The starting design is a 71-residue helical minibinder that lays its first helix across the target, a DUF5678 domain-containing protein from Acidimicrobia. All structures and binding effects described here are predicted by a model, and none is an experimental result.

Target sequence: MDIEPSARKHGVADDDMVHAFRNHWRAYETNDPDVTMFIGPAQSGDPLEVGAVIDDKGVAIIHAMRARPKFLKGWWMQ

Starting design: SNQQRMTDILILAAKFNLEELIEEDLNDAQKAEVRAMLRSQFAFLDEQVSTEEQKQKLEKVKAVFEEHFGQ

The middle of that helix is hydrophobic. Binder Ile9 rests on target Glu4 and Ala60, Leu12 on target Asp34, Val35 and Val53, and Ala13 on target Ile62, while Phe16 covers a patch formed by target Thr30, Val35, Met37, Ile62 and His63. Around them, binder Arg5, Lys15, Glu20 and Glu23 form salt bridges with target Asp55, Asp32, Lys9 and Arg68, respectively, and binder Asn17 also lies against that lysine. Each round makes substitutions in the best design so far, called the reference.

Round 1 makes K15Y and E20I, and the variant comes out behind in the prediction. Binder Lys15 pairs with target Asp32, and Glu20 pairs with target Lys9 while hydrogen bonding to the adjacent His10. Neither replacement is charged, so the loss of these pairings is a likely cause. The model cannot place the variant reliably, leaving its new contacts unknown.

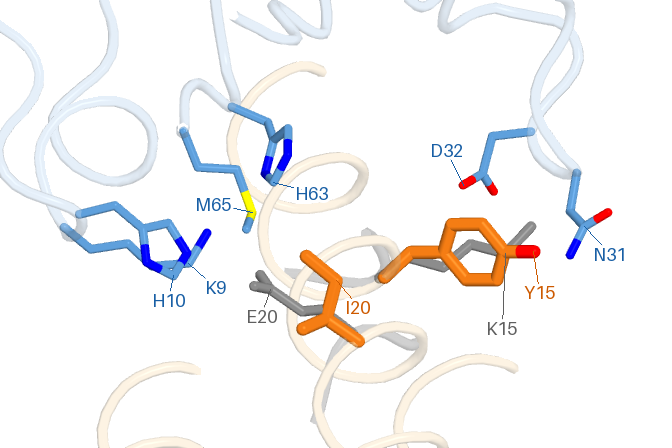
E20I and K15Y overlaid on the reference pose near target Lys9, His10 and Asp32, with old side chains gray, new ones orange and target residues blue. Dashes in these pictures mark polar contacts in a single prediction; the text counts only contacts that most of the models share.

Round 2 combines R5Y, F16H and E23Y, which is computed to be unfavorable. No dependable pose emerges. The tyrosines remove the charges facing target Asp55 and Arg68, and histidine offers a smaller, more polar ring to the patch around target Val35, Met37 and Ile62. Any of these could be responsible.

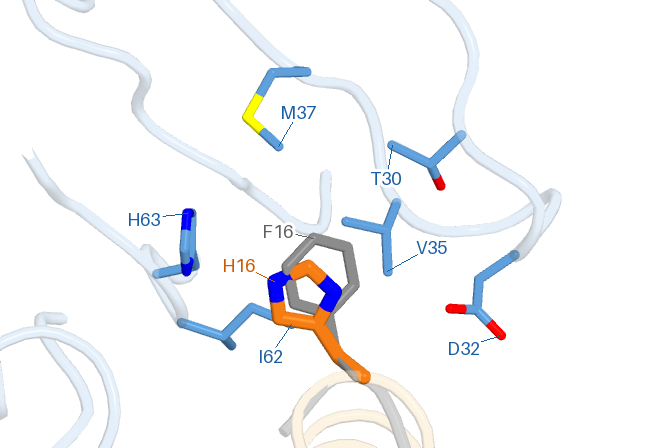
F16H overlaid on the reference pose, beside target Val35, Met37, Ile62 and His63.

With S1G and E23W, round 3 also comes out behind in the prediction, and its placement is uncertain. Binder Ser1 only grazes target Lys57, whereas Glu23 has a salt bridge to target Arg68. Trading that carboxylate for a bulky neutral ring seems the likelier cost.

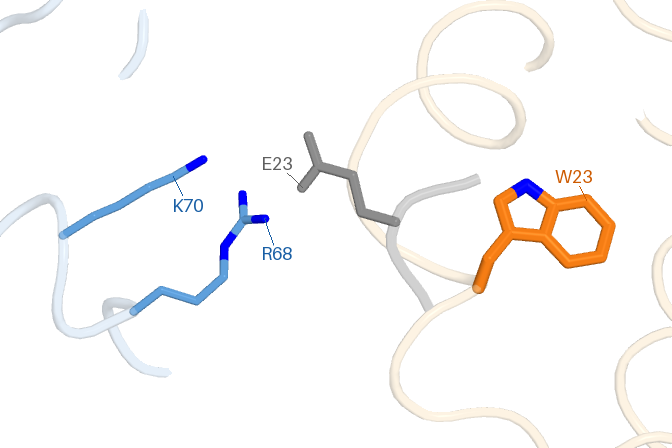
E23W superimposed on the reference pose, with target Arg68 and Lys70.

Round 4 tries I9V and E20L and comes out about level in the prediction, so the reference stays. The binder, however, sits differently. Its position 9 moves from target Glu4 and Ala60 to Thr36 and Ile54, and position 20 leaves target Lys9 and His10 for Met1. The tie therefore says little about whether the original site tolerates these side chains.

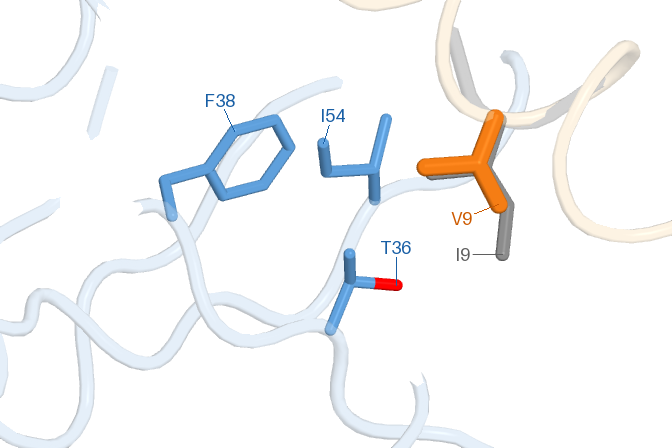
I9V with the old binder laid onto the new pose, near target Thr36, Phe38 and Ile54.

R5W and L10N, in round 5, are computed to be unfavorable. Binder Arg5 pairs with target Asp55 and lies along target Lys57, while Leu10 just brushes target Glu4. The variant has no trustworthy pose, but tryptophan cannot keep the salt bridge, and asparagine may weaken the helix, since it favors that conformation less than leucine does.

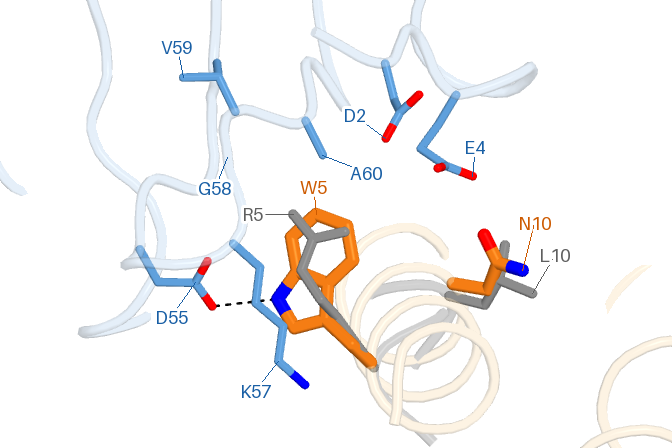
R5W and L10N with target Glu4, Asp55 and Lys57.

Round 6 brings L12H, A13L and E20Q, and the prediction puts it behind, without a settled pose. Histidine adds polarity opposite target Val35 and Val53, leucine adds bulk where alanine already reaches target Ile62, and glutamine removes the charge facing target Lys9. Crowding at binder position 13 is plausible, though it cannot be separated from the other effects.

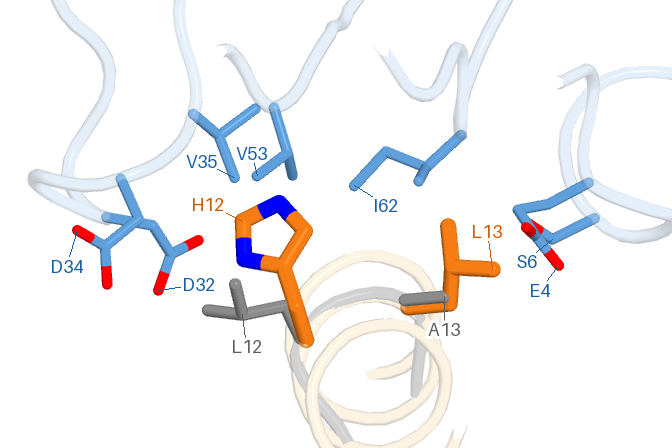
L12H and A13L overlaid on the reference pose, facing target Val35, Val53 and Ile62.

Round 7 makes F16W and L21D, and the variant comes out ahead in the prediction. Binder Trp16 covers the same patch as phenylalanine and adds a hydrogen bond to target Asp32, as its ring NH allows. Binder Leu21 has no steady partner, but Asp21 forms a salt bridge with target Lys9. Elsewhere, binder Glu20 gains a hydrogen bond to target His63, and Arg5 settles against target Asp55. Either substitution could account for the gain, and both enter the reference.

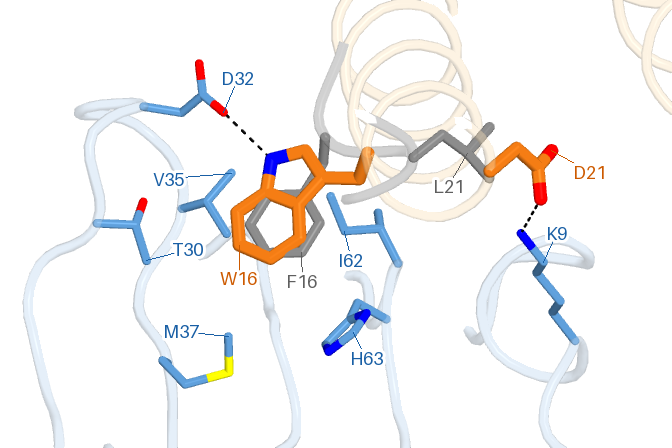
F16W and L21D with target Lys9, Asp32, Val35, Met37 and Ile62.

E20D and M37E follow in round 8 and are computed to be favorable, so both are carried forward. The shorter binder Asp20 still lies against target Lys9 and His10, but in this model it lacks the salt bridge and hydrogen bonds of Glu20. Binder position 37, on the second helix, has no steady target contact before or after. The contacts do not explain this gain.

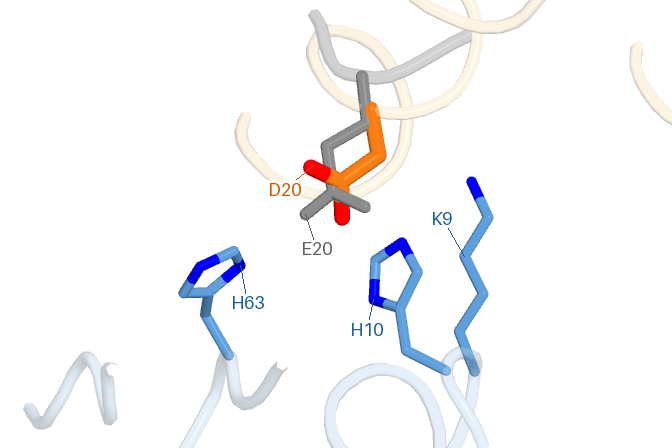
E20D beside target Lys9, His10 and His63.

In round 9, R5K with D21A comes out far behind in the prediction, and the binder cannot be placed with confidence. Alanine gives up the salt bridge from binder position 21 to target Lys9. Lysine keeps the positive charge at position 5 but lacks arginine's broad guanidinium group, which may suit target Asp55 better.

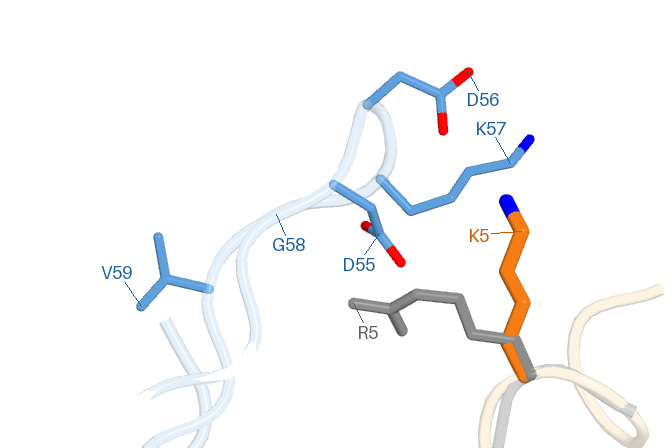
R5K overlaid on the reference pose, near target Asp55 and Lys57.

Round 10 pairs L12T with Q41H and is computed to be unfavorable. In the reference, binder Leu12 rests on target Asp32 and Val35; the smaller threonine only skims these and their neighbors. Binder Lys15 loses its packing against target Asp32 as Trp16 gains some, and binder Lys57, on the third helix, picks up a salt bridge to target Asp34. Position 41 makes no steady contact in either form. Looser packing may contribute, at least with the neighboring binder residues unchanged.

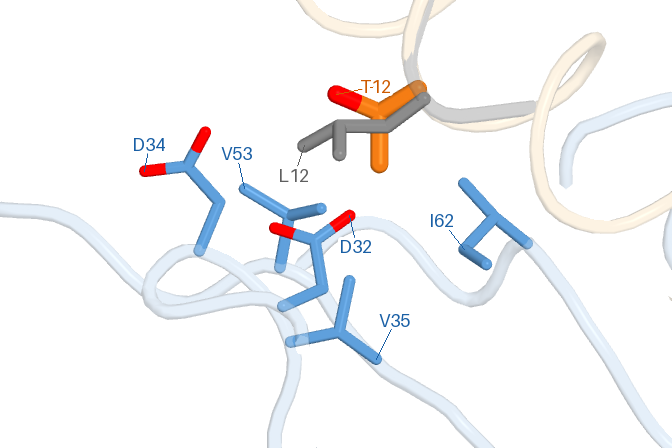
L12T among target Asp32, Asp34, Val35, Val53 and Ile62.

The substitutions of round 11, I9Y, K15N and D21W, leave the design far behind in the prediction. Binder Ile9 fits against target Glu4, Val53 and Ala60, where tyrosine may be too large. The other changes remove the charges that pair with target Asp32 and Lys9. With no reliable pose, these remain inferences from the reference.

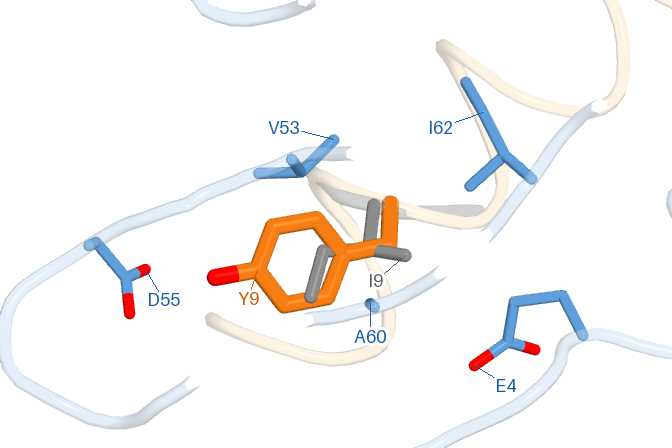
I9Y superimposed on the reference pose, with target Glu4, Val53 and Ala60.

Round 12 combines L12T, A13G and L38M and comes out far ahead in the prediction, becoming the reference. Binder Thr12 again touches the target only lightly. Gly13 trades alanine's packing on target Ile62 for glancing contact with that residue and target Ser6, while position 38, on the second helix, still has no steady partner. As in round 10, binder Lys57 pairs with target Asp34, and packing on target Asp32 passes from binder Lys15 to Trp16. Binder Asn17 exchanges its hydrogen bonds to target Lys9 for packing.

Since L12T and several of these contact changes also occur in a losing variant, they cannot alone explain the gain. Small residues at both 12 and 13 might let the helix seat better, but L38M, or the absence of Q41H, could matter too.

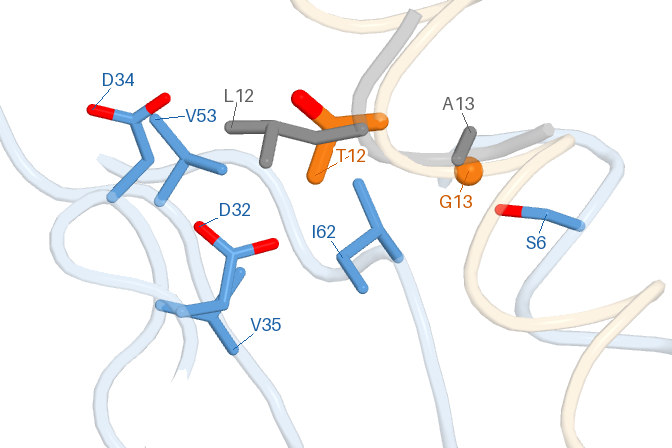
L12T and A13G facing target Ser6, Asp32, Val35 and Ile62.

For round 13, N17I, R39Y and E47A are computed to be strongly unfavorable, and no clear pose results. Only binder Asn17 is in steady contact, lying against target Ser6 and Lys9, and a branched hydrophobic residue may fit that polar spot poorly. The other substitutions remove charges from the second helix and could act on the binder's own fold.

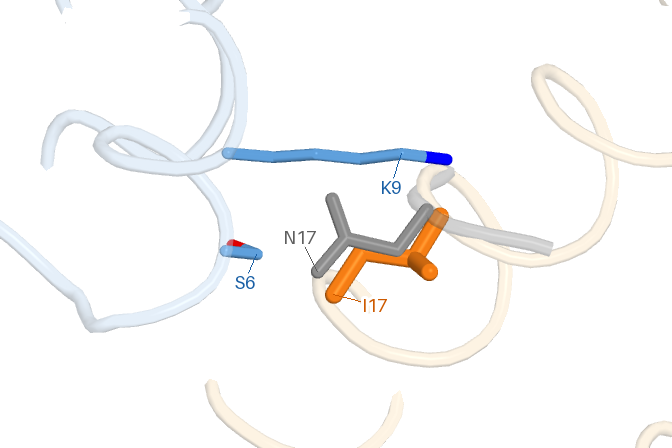
N17I next to target Ser6 and Lys9.

W16V and D20E put round 14 far behind in the prediction. Binder Val16 reaches only target Ile62 and His63, giving up tryptophan's contacts with target Thr30, Val35 and Met37 and its hydrogen bond to Asp32. Binder Asp20, which in the current reference hydrogen bonds to target His10 and His63, becomes a glutamate that keeps the His10 bond and pairs with target Lys9. Because position 20 stays well engaged, the uncovered hydrophobic patch is the more likely cause.

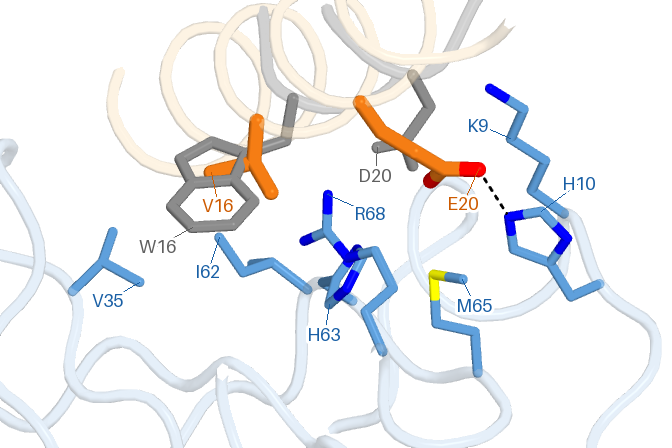
W16V and D20E with target Lys9, His10, Val35, Ile62 and His63.

Round 15 introduces I9R and D20G, a pair computed to be strongly unfavorable. Binder Arg9 keeps contact with target Ala60 and forms salt bridges to target Asp2 and Glu4, but Gly20 loses the hydrogen bonds to the target histidines. The pose shifts, and binder Trp16 no longer rests on target Asp32 or Ile62. The new salt bridges apparently cannot make up for what is lost along the helix.

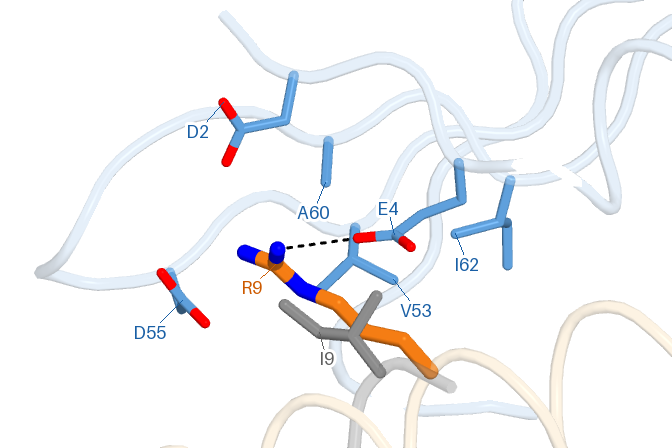
I9R with target Asp2, Glu4 and Ala60.

With I9V, N17D and D21K, round 16 falls far behind in the prediction and yields no dependable pose. Valine shortens the side chain facing target Glu4 and Ala60, and aspartate puts a charge beside target Ser6. Binder Lys21 turns an attraction to target Lys9 into a probable repulsion, which the added acid at 17 does not appear to offset.

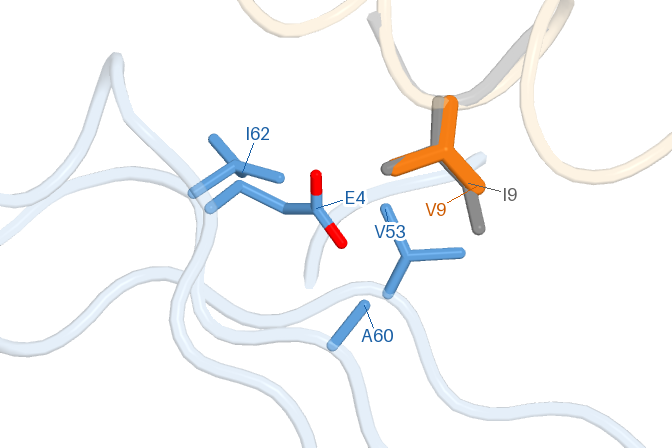
I9V overlaid on the reference pose, near target Glu4, Val53, Ala60 and Ile62.

Round 17 makes N17I, D20A and E23D, which together are computed to be strongly unfavorable. The variant's placement is uncertain. The first two substitutions strip polar groups from the binder surface facing target Ser6, Lys9, His10 and His63. The third keeps its charge but may be too short to reach target Arg68.

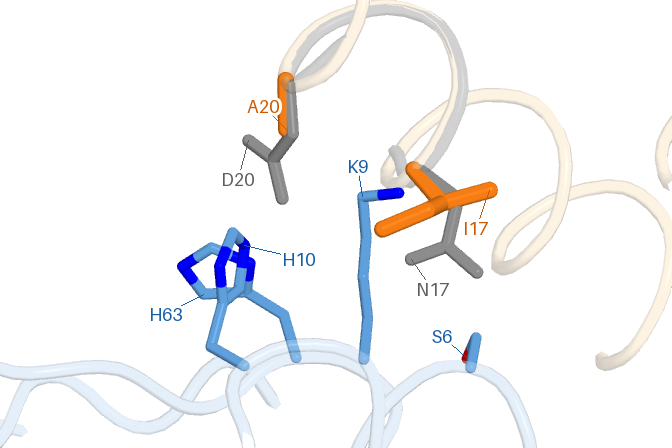
D20A and N17I laid onto the reference pose, with target Ser6, Lys9, His10 and His63.

In round 18, W16V, N17I and D20E come out far behind in the prediction. The binder adopts a different pose: Val16 lies on target Asp56 and Gly58, Ile17 on target Met1, Phe21 and Val59, and Glu20 hydrogen bonds to the backbone of target Met1. None keeps its former partners, consistent with the large ring and its polar neighbors holding the helix in place.

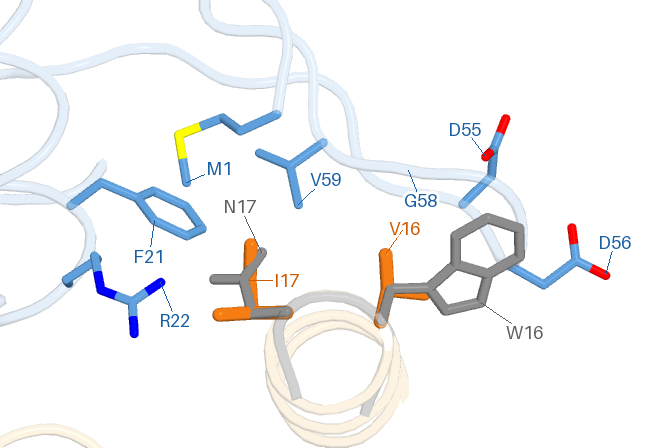
W16V and N17I with the old binder laid onto the new pose, near target Met1, Phe21, Asp56, Gly58 and Val59.

Round 19 tries R5K and I9G, and the result is computed to be strongly unfavorable, with no reliable pose. Glycine removes the side chain that rests on target Glu4 and Ala60 and may loosen the helix, while lysine alters the group that pairs with target Asp55. As in round 9, R5K comes with another change, so its own cost is unknown.

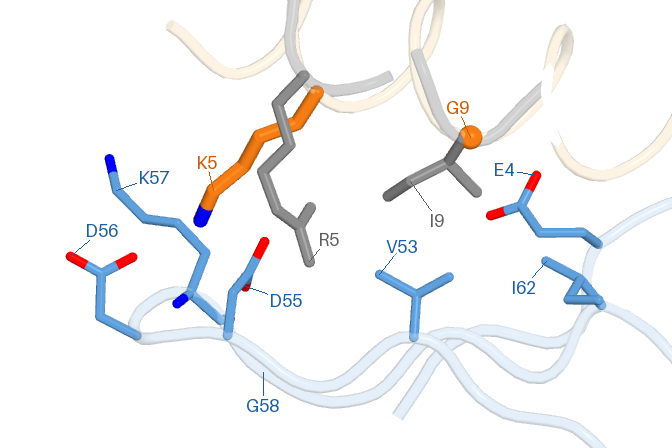
R5K and I9G overlaid on the reference pose, near target Glu4, Val53, Asp55 and Lys57.

The best design overall is the reference from round 12, which comes out far ahead of the start in the prediction and has a confidently modelled interface. It carries L12T, A13G, F16W, E20D, L21D, M37E and L38M.

Final design: SNQQRMTDILITGAKWNLEDDIEEDLNDAQKAEVRAEMRSQFAFLDEQVSTEEQKQKLEKVKAVFEEHFGQ

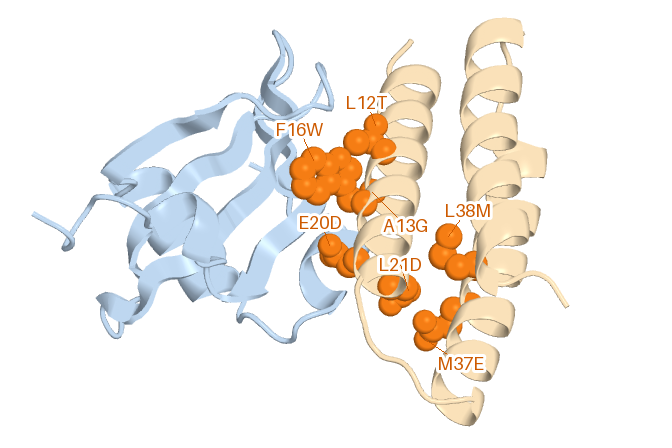
The whole final complex, with the target pale blue, the binder pale orange and side chains that differ from the start as orange spheres.

Against this target, the predictions favor a helix with a large aromatic anchor flanked by matched polar groups, although no substitution is tested alone. Tryptophan at binder position 16 covers target Thr30, Val35, Met37, Ile62 and His63 and hydrogen bonds to Asp32. Isoleucine at 9 suits the surface at target Glu4 and Ala60. Small residues at 12 and 13 are favored as a pair, alongside L38M, while threonine at 12 with alanine still at 13 is not favored in the variant tried. The target's Ser6, Lys9, His10 and His63 are best met by binder Asn17, Asp20 and Asp21. Binder Arg5, Lys15 and Lys57 supply positive partners for target Asp55, Asp32 and Asp34, and binder Glu23 a negative one for target Arg68.

The predictions disfavor variants that shrink the anchor at 16, put glycine, tyrosine or arginine at 9, enlarge 13, or place isoleucine at 17. They also generally disfavor removing or reversing the surrounding charges, including trading them for aromatic bulk.